The target is a tRNA-specific adenosine deaminase from Ignavibacteriota, with the sequence: MNFHQQMMAIALEEAAIAVSKGEVPIGAVITIGDEIIARAHNLTETNKSPLAHAELLAIEKAASVLNEIRLAGCTLYVTLEPCLMCTGGIVLARIEQVFFGCRDPKAGACRTLYEAADDNRLNHQSIVREGIMEEECSAILQNFFQDLRKKKKSK

The starting design is an 86-residue minibinder: GEEELNRVEAEGDKLYRSINRVFEKAGIRDERTREYRHKVSKLKVKMVRVIKAARKNGGDAEATVREIMREMRKVARAFRKWLRSQ

Computed backbone of the complex, before any changes:
Amino acid sequence: MNFHQQMMAIALEEAAIAVSKGEVPIGAVITIGDEIIARAHNLTETNKSPLAHAELLAIEKAASVLNEIRLAGCTLYVTLEPCLMCTGGIVLARIEQVFFGCRDPKAGACRTLYEAADDNRLNHQSIVREGIMEEECSAILQNFFQDLRKKKKSK
Amino acid sequence: GEEELNRVEAEGDKLYRSINRVFEKAGIRDERTREYRHKVSKLKVKMVRVIKAARKNGGDAEATVREIMREMRKVARAFRKWLRSQ
Repeated sequence: MNFHQQMMAIALEEAAIAVSKGEVPIGAVITIGDEIIARAHNLTETNKSPLAHAELLAIEKAASVLNEIRLAGCTLYVTLEPCLMCTGGIVLARIEQVFFGCRDPKAGACRTLYEAADDNRLNHQSIVREGIMEEECSAILQNFFQDLRKKKKSK
Repeated sequence: GEEELNRVEAEGDKLYRSINRVFEKAGIRDERTREYRHKVSKLKVKMVRVIKAARKNGGDAEATVREIMREMRKVARAFRKWLRSQ
């Protein structure tokens, strides 16, 4: 596995932790160079917060580690394409690169519904890369929602 | 004390931000510029960790932070020298 695949594999470990908490399995990792400075997973149910997405939680942790509001030179790896809210956070944080695993047909704002991370009208553009460990990132989501449907049928 | 830690932290953060502005003004997003940025950012992380440890344990970090700041300046000078050779 190359470095980007290794980082996405760690983001998938975070997504697996989210599953164990009954959360939608989305994980995120933030690096600077070859160093991981933050990792997080979805906690919307746990925190009772619509803002507790893996990306925003990872950004907050990275900002704390650096003691900065700008994450200059950082790369974000996230298992699912960021929604509009998280894409806005990525741009505001001045993240240099965003890698995502699979597209979000319902909410994806980097390539699917919008191209908001690298819109030239903004004060900052993030480099967007997609498809890193795409099958694995899609599968953990598919398995999670299949299991939820099975639980509904067994009632 | 805590006053001295706050002062040296502010000095280090100001230096870090000024060096980042040098990278931003250069406007170069190539691999070599990323390497210089990476070195400075690792030093920033180290500086933050040293200050946090000193606050928690009641220690002094000024000499260590100033050494880290010297290393940041060395990296910035190397980057500017490299930039002039382009």

The site combines the target's strand residues I32, E35 and I127, a helix ending at L66, and loops carrying D34, E68 and E96, so acidic side chains surround small nonpolar patches. The binder approaches with its first two helices and the loop between them. Nothing here is measured: every structure and outcome is a computed prediction. Each trial modifies the best design so far, called the current lead, and is compared with it.

## Trial 1: position 16

Y16→R, in the binder's first helix, is predicted to destabilize the complex severely. The tyrosine lies against the target's E68, whereas the arginine variant cannot be placed on the target with any confidence. A positive charge beside a glutamate looks attractive, but the flat aromatic ring may supply a fit that a flexible chain cannot. Y16 stays.

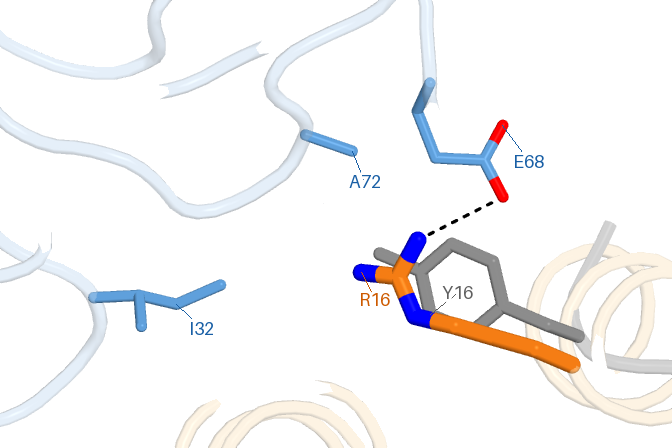
Y16→R near the target's I32, E68 and A72, with the old side chain gray, the new one orange and target residues blue. Here and below, any dashes link polar atoms that lie close in one sampled model; only those that persist from model to model count as bonds in the text.

## Trial 2: position 28

With I28→N, in the loop after the first helix, predicted affinity is much higher. Isoleucine has no lasting contact here. Asparagine rests against the target's E96 and hydrogen-bonds to the backbone of E96 and Q125, so its small amide probably anchors the loop in a way a hydrocarbon cannot. In the second helix, the binder's R34 also gains contact with the target's I127, and R37 with A72 and G73. This variant becomes the current lead.

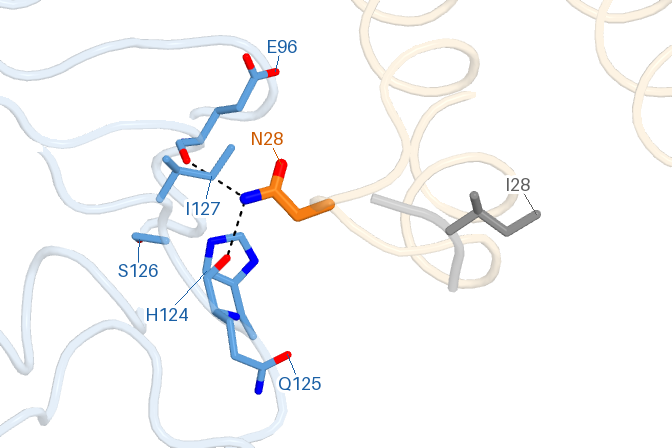
I28→N, with the old binder laid onto the new pose, beside the target's E96 and H124 to I127.

## Trial 3: position 45

V45→L, in the second helix, makes the modelled interaction stronger. Valine touches the target's I32, while the longer leucine reaches E35 and I37, plausibly covering the strand surface better. The benefit may be partly indirect, since the binder's H38 now meets the target's G73 and S41 hydrogen-bonds to the backbone of the target's A72. L45 is carried forward with N28.

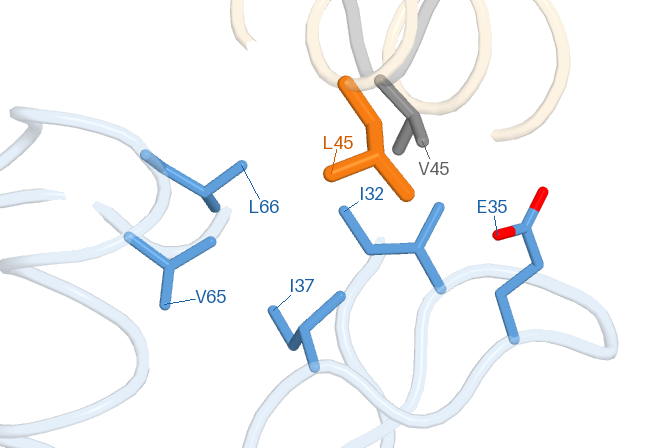
V45→L among the target's I32, E35, I37, V65 and L66.

## Trial 4: positions 34, 37 and 45

R34→F/R37→Y/L45→I, all in the second helix, is predicted to be very harmful. F34 keeps contact with the target's E96 but trades I127 for Q97. Y37 still lies on the target's A72 and G73 but cannot form arginine's salt bridge to E96, and I45 shifts to the target's V65 and L66. The binder's E24 also loses its salt bridge to the target's R70. Lost charge pairing may outweigh the contacts gained elsewhere, though no single replacement can be blamed. None is kept.

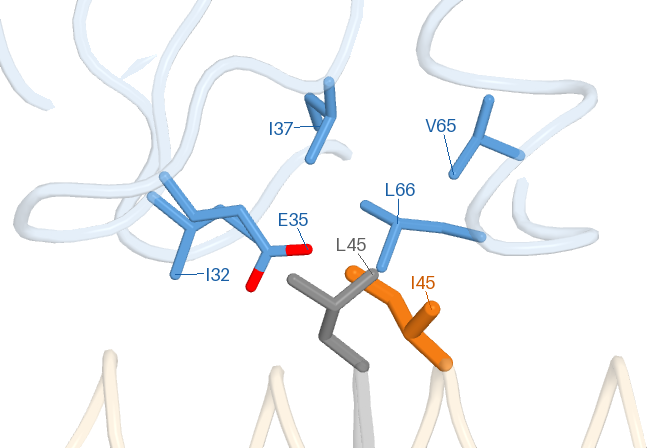
L45→I with the target's I32, E35, I37, V65 and L66.

## Trial 5: positions 20, 24 and 34

After N20→T/E24→K/R34→K, predicted affinity is far lower. In the first helix, T20 sits more firmly on the target's A72, but K24 gives up the salt bridge to the target's R70 and puts a positive charge near R94. K34 only grazes the target's E96 and leaves I127, while the unchanged binder residue N28 loses its hold on the target backbone. Repulsion and a loosened loop are both plausible causes. The current lead stands.

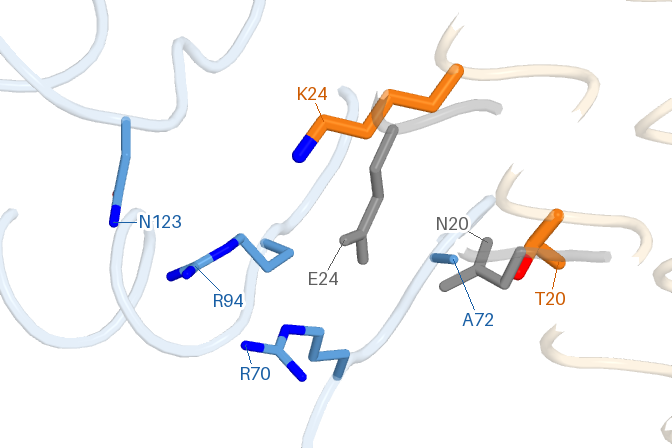
E24→K and N20→T with the target's R70, A72, R94 and N123.

## Trial 6: positions 28, 29 and 34

N28→T/R29→H/R34→Y greatly weakens the modelled interaction. T28 retains none of asparagine's contacts. Its loop neighbour H29 loses arginine's hydrogen bond to the target's N120 and merely brushes Q125 and I127. Y34 hydrogen-bonds to the target's T75 and lies against E96 and Q97, apparently too little to compensate for the loop's losses, although the three effects cannot be separated. The set is dropped.

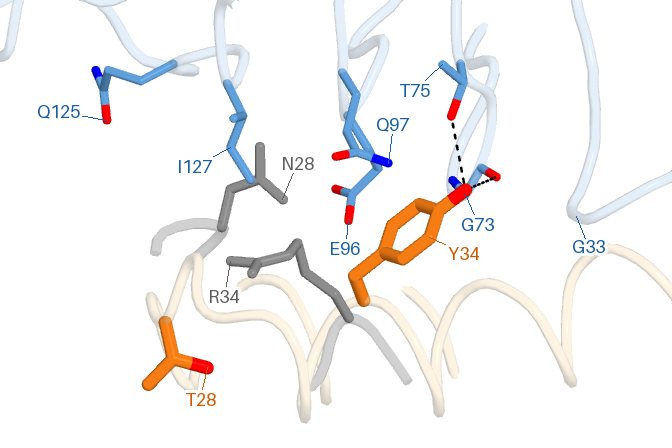
R34→Y and N28→T with target residues including T75, E96, Q97, Q125 and I127.

## Trial 7: positions 20, 41 and 83

N20→Q/S41→T/L83→R leaves predicted affinity about the same. Q20 settles onto the target's A72. T41, which retains a hydroxyl, keeps serine's contact with the target's I32 and its hydrogen bond to the A72 backbone, and adds L66. Position 83, in the third helix, has no stable target contact either way. Losses may offset the gains: the binder's L45 moves from the target's E35 and I37 to L66, and R17 loses a hydrogen bond to the backbone of the target's N67. The current lead is retained.

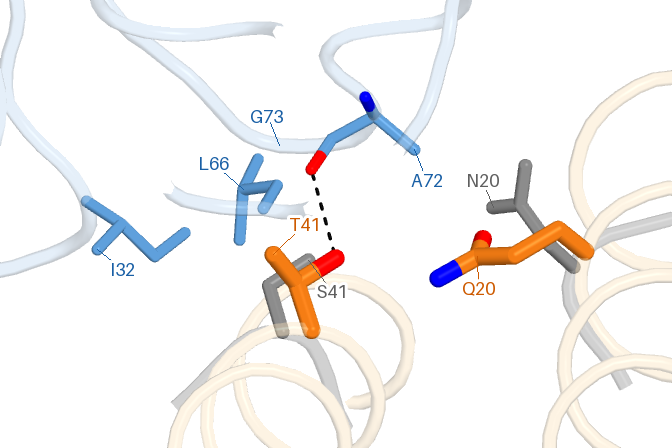
S41→T and N20→Q beside the target's I32, L66, A72 and G73.

## Trial 8: positions 24, 34 and 41

E24→D/R34→L/S41→D is predicted to destabilize the complex markedly. D24 keeps the negative charge but seems too short to pair with the target's R70. L34 touches the target's E96 but not I127. D41 stays on the target's I32, loses the hydrogen bond to A72 and brings a carboxylate to an already acidic surface. As in trial 5, the binder's N28 also lets go of the target. Any of these could contribute, and the replacements are discarded.

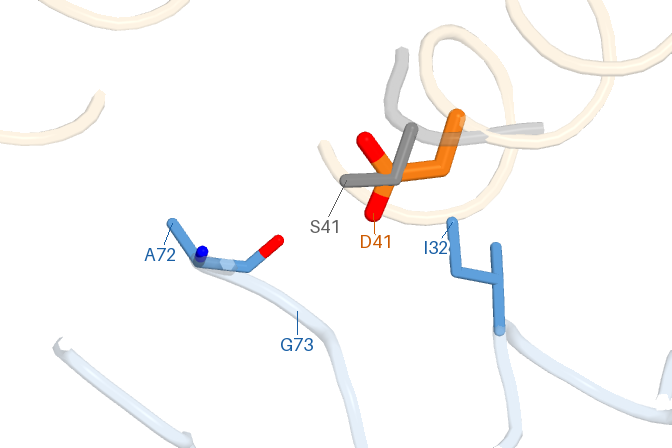
S41→D with the target's I32, A72 and G73.

## Trial 9: position 49

R49→N, in the second helix, is predicted to be harmless but brings no gain. The salt bridge to the target's E35 disappears, and asparagine finds no new partner. Elsewhere, the binder's N28 picks up the target's H124, while S41 slips off the target's I32. This bridge appears dispensable, perhaps because water competes well for both charges. The current lead keeps R49.

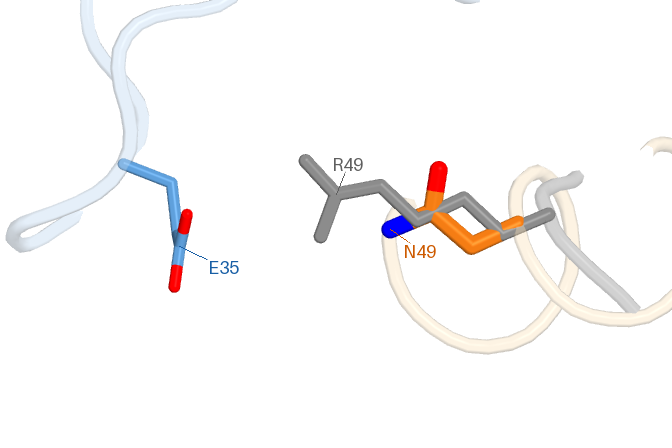
R49→N and the target's E35.

## Trial 10: position 28

The modelled interaction gets weaker with N28→H. Histidine makes no persistent contact, so the hydrogen bonds to the target backbone at E96 and Q125 are gone, and the binder's E24 also lies less closely against the target's R70. Polarity alone seems insufficient here. Isoleucine, threonine and histidine all fail to engage, suggesting that the size and geometry of the amide matter. N28 stays.

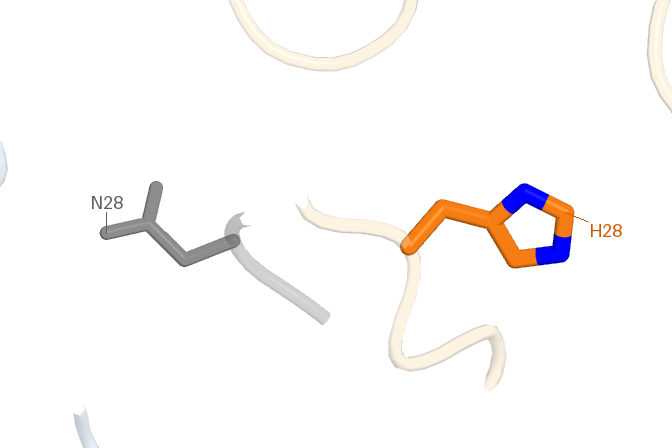
N28→H, with the old binder laid onto the new pose and no target residue close enough to draw.

## Trial 11: position 74

K74→E makes no appreciable difference to predicted affinity. Neither side chain engages the target from this spot in the third helix, which probably explains why even a charge reversal is tolerated. The current lead is unchanged.

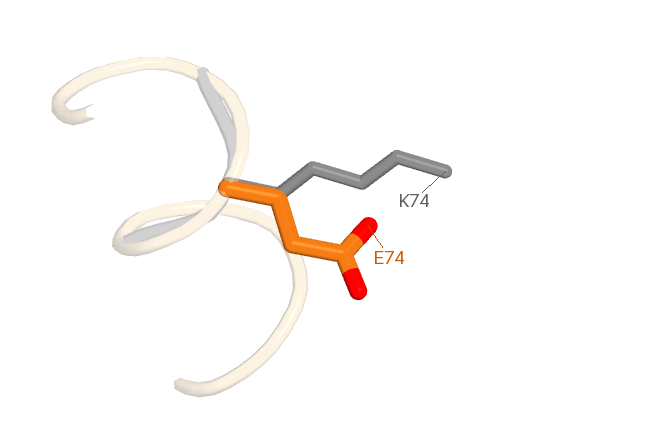
K74→E, with no target residue near enough to show.

## Trial 12: positions 9, 45 and 49

With E9→I/L45→E/R49→W, predicted affinity is drastically lower. In the current lead, E9 in the first helix skims the target's N67, L45 covers the target's E35 and I37, and R49 pairs with that same E35. The variant has no reliable placement, so its contacts cannot be read. Putting a glutamate near E35 while removing the neighbouring positive charge could be repulsive, but that is only an inference. All three replacements are rejected.

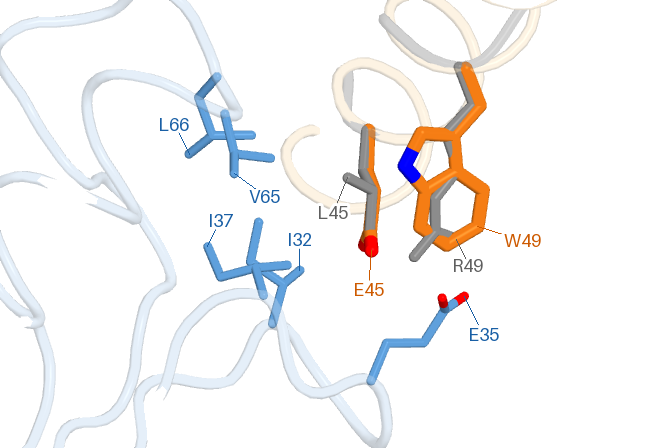
L45→E and R49→W, with the variant laid onto the earlier design's pose, near the target's I32, E35, I37, V65 and L66.

## Trial 13: positions 33, 38 and 74

T33→V/H38→T/K74→E is predicted to stabilize the complex. In the second helix, H38 lies against the target's G73 and E96 and hydrogen-bonds to E96, whereas T38 only skims I32, G33, G73 and E96. Binder positions 33 and 74 have no lasting target contact before or after, so the contacts do not explain the gain. K74→E is neutral alone, which points toward the other replacements or the combination without singling one out. All three enter the current lead.

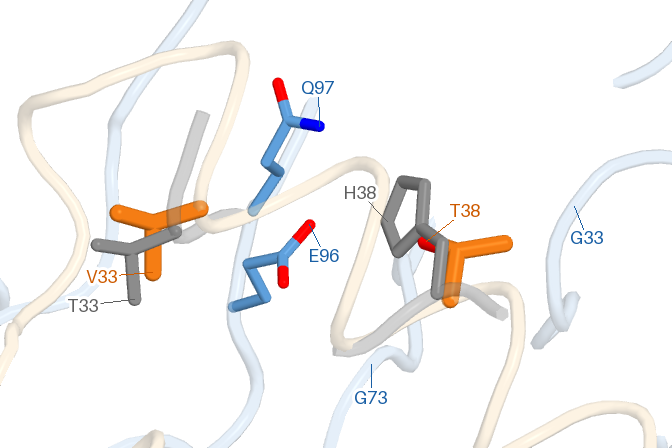
H38→T and T33→V with the target's G33, G73, E96 and Q97.

## Trial 14: position 57

With N57→R, the modelled interaction is essentially unchanged. The position lies at the far end of the second helix, where neither asparagine nor the longer arginine finds a regular partner on the target. The replacement is not adopted.

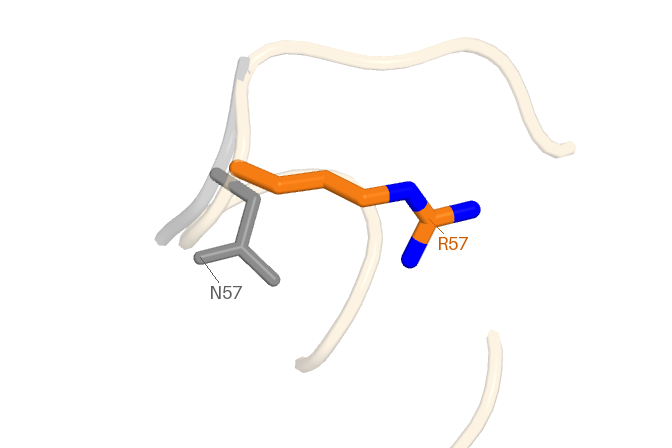
N57→R, with no target residue within drawing range.

## Trial 15: position 42

K42→R, in the second helix, is predicted to be neutral. Both side chains form a salt bridge with the target's D34, and arginine adds contact with I32. Either positive group seems to serve, and K42 remains.

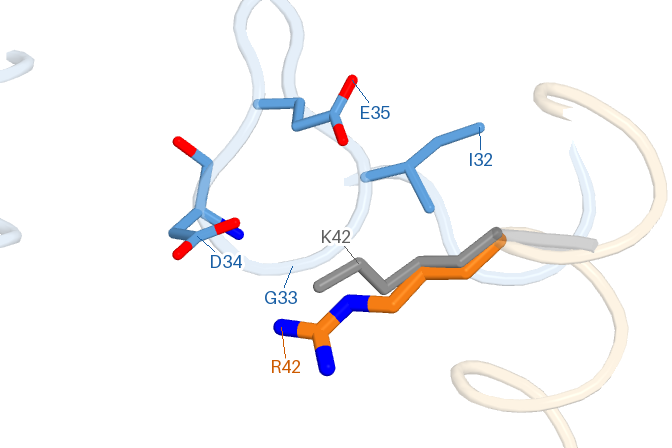
K42→R beside the target's I32, G33, D34 and E35.

## The final design

The best design comes from trial 13 and carries I28→N/T33→V/H38→T/V45→L/K74→E. Its predicted affinity is much higher than that of the starting design, and its interface is modelled with confidence.

Its sequence is: GEEELNRVEAEGDKLYRSINRVFEKAGNRDERVREYRTKVSKLKLKMVRVIKAARKNGGDAEATVREIMREMREVARAFRKWLRSQ

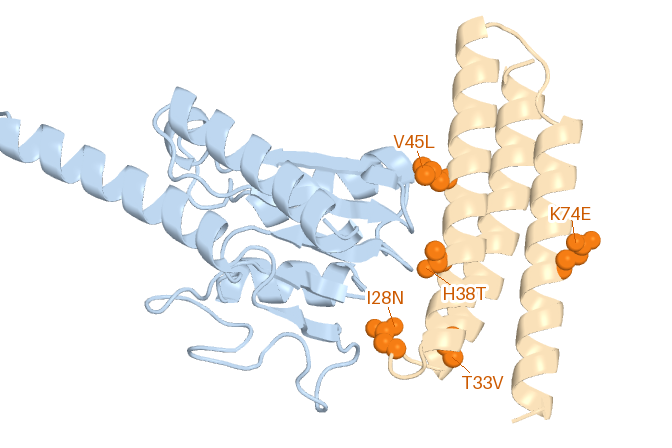
The final complex, with the target pale blue, the binder pale orange and side chains that differ from the start as orange spheres.

## What this target wants from a binder

The predictions most clearly favor asparagine at binder position 28, leucine at 45 and tyrosine at 16, each supported by a single replacement. In the final design, N28 lies against the target's E96 and I127 and hydrogen-bonds to the Q125 backbone. L45 spreads its nonpolar side chain over the target's E35, I37 and L66, and Y16 rests on the target's E68.

Around these, the predictions favor keeping a glutamate at 24 to reach the target's R70, arginines at 34 and 37 beside the target's E96, and a small hydroxyl side chain at 41 for the backbone of the target's A72. That evidence comes from combined replacements and is less certain. Lysine or arginine suits position 42. The binder's R17 and K44 pair with the target's E68, and V48 touches the target's L66, but none of these is tested by replacement.

The changes to avoid are arginine at 16 and side chains at 28 that leave the target backbone unengaged. More tentatively, the predictions also disfavor acids at 41 or 45, a shorter or positive side chain at 24, and loss of the arginines at 34 and 37. The salt bridge from position 49 appears optional, and changing the charge at 57 or 74 alone offers no predicted gain.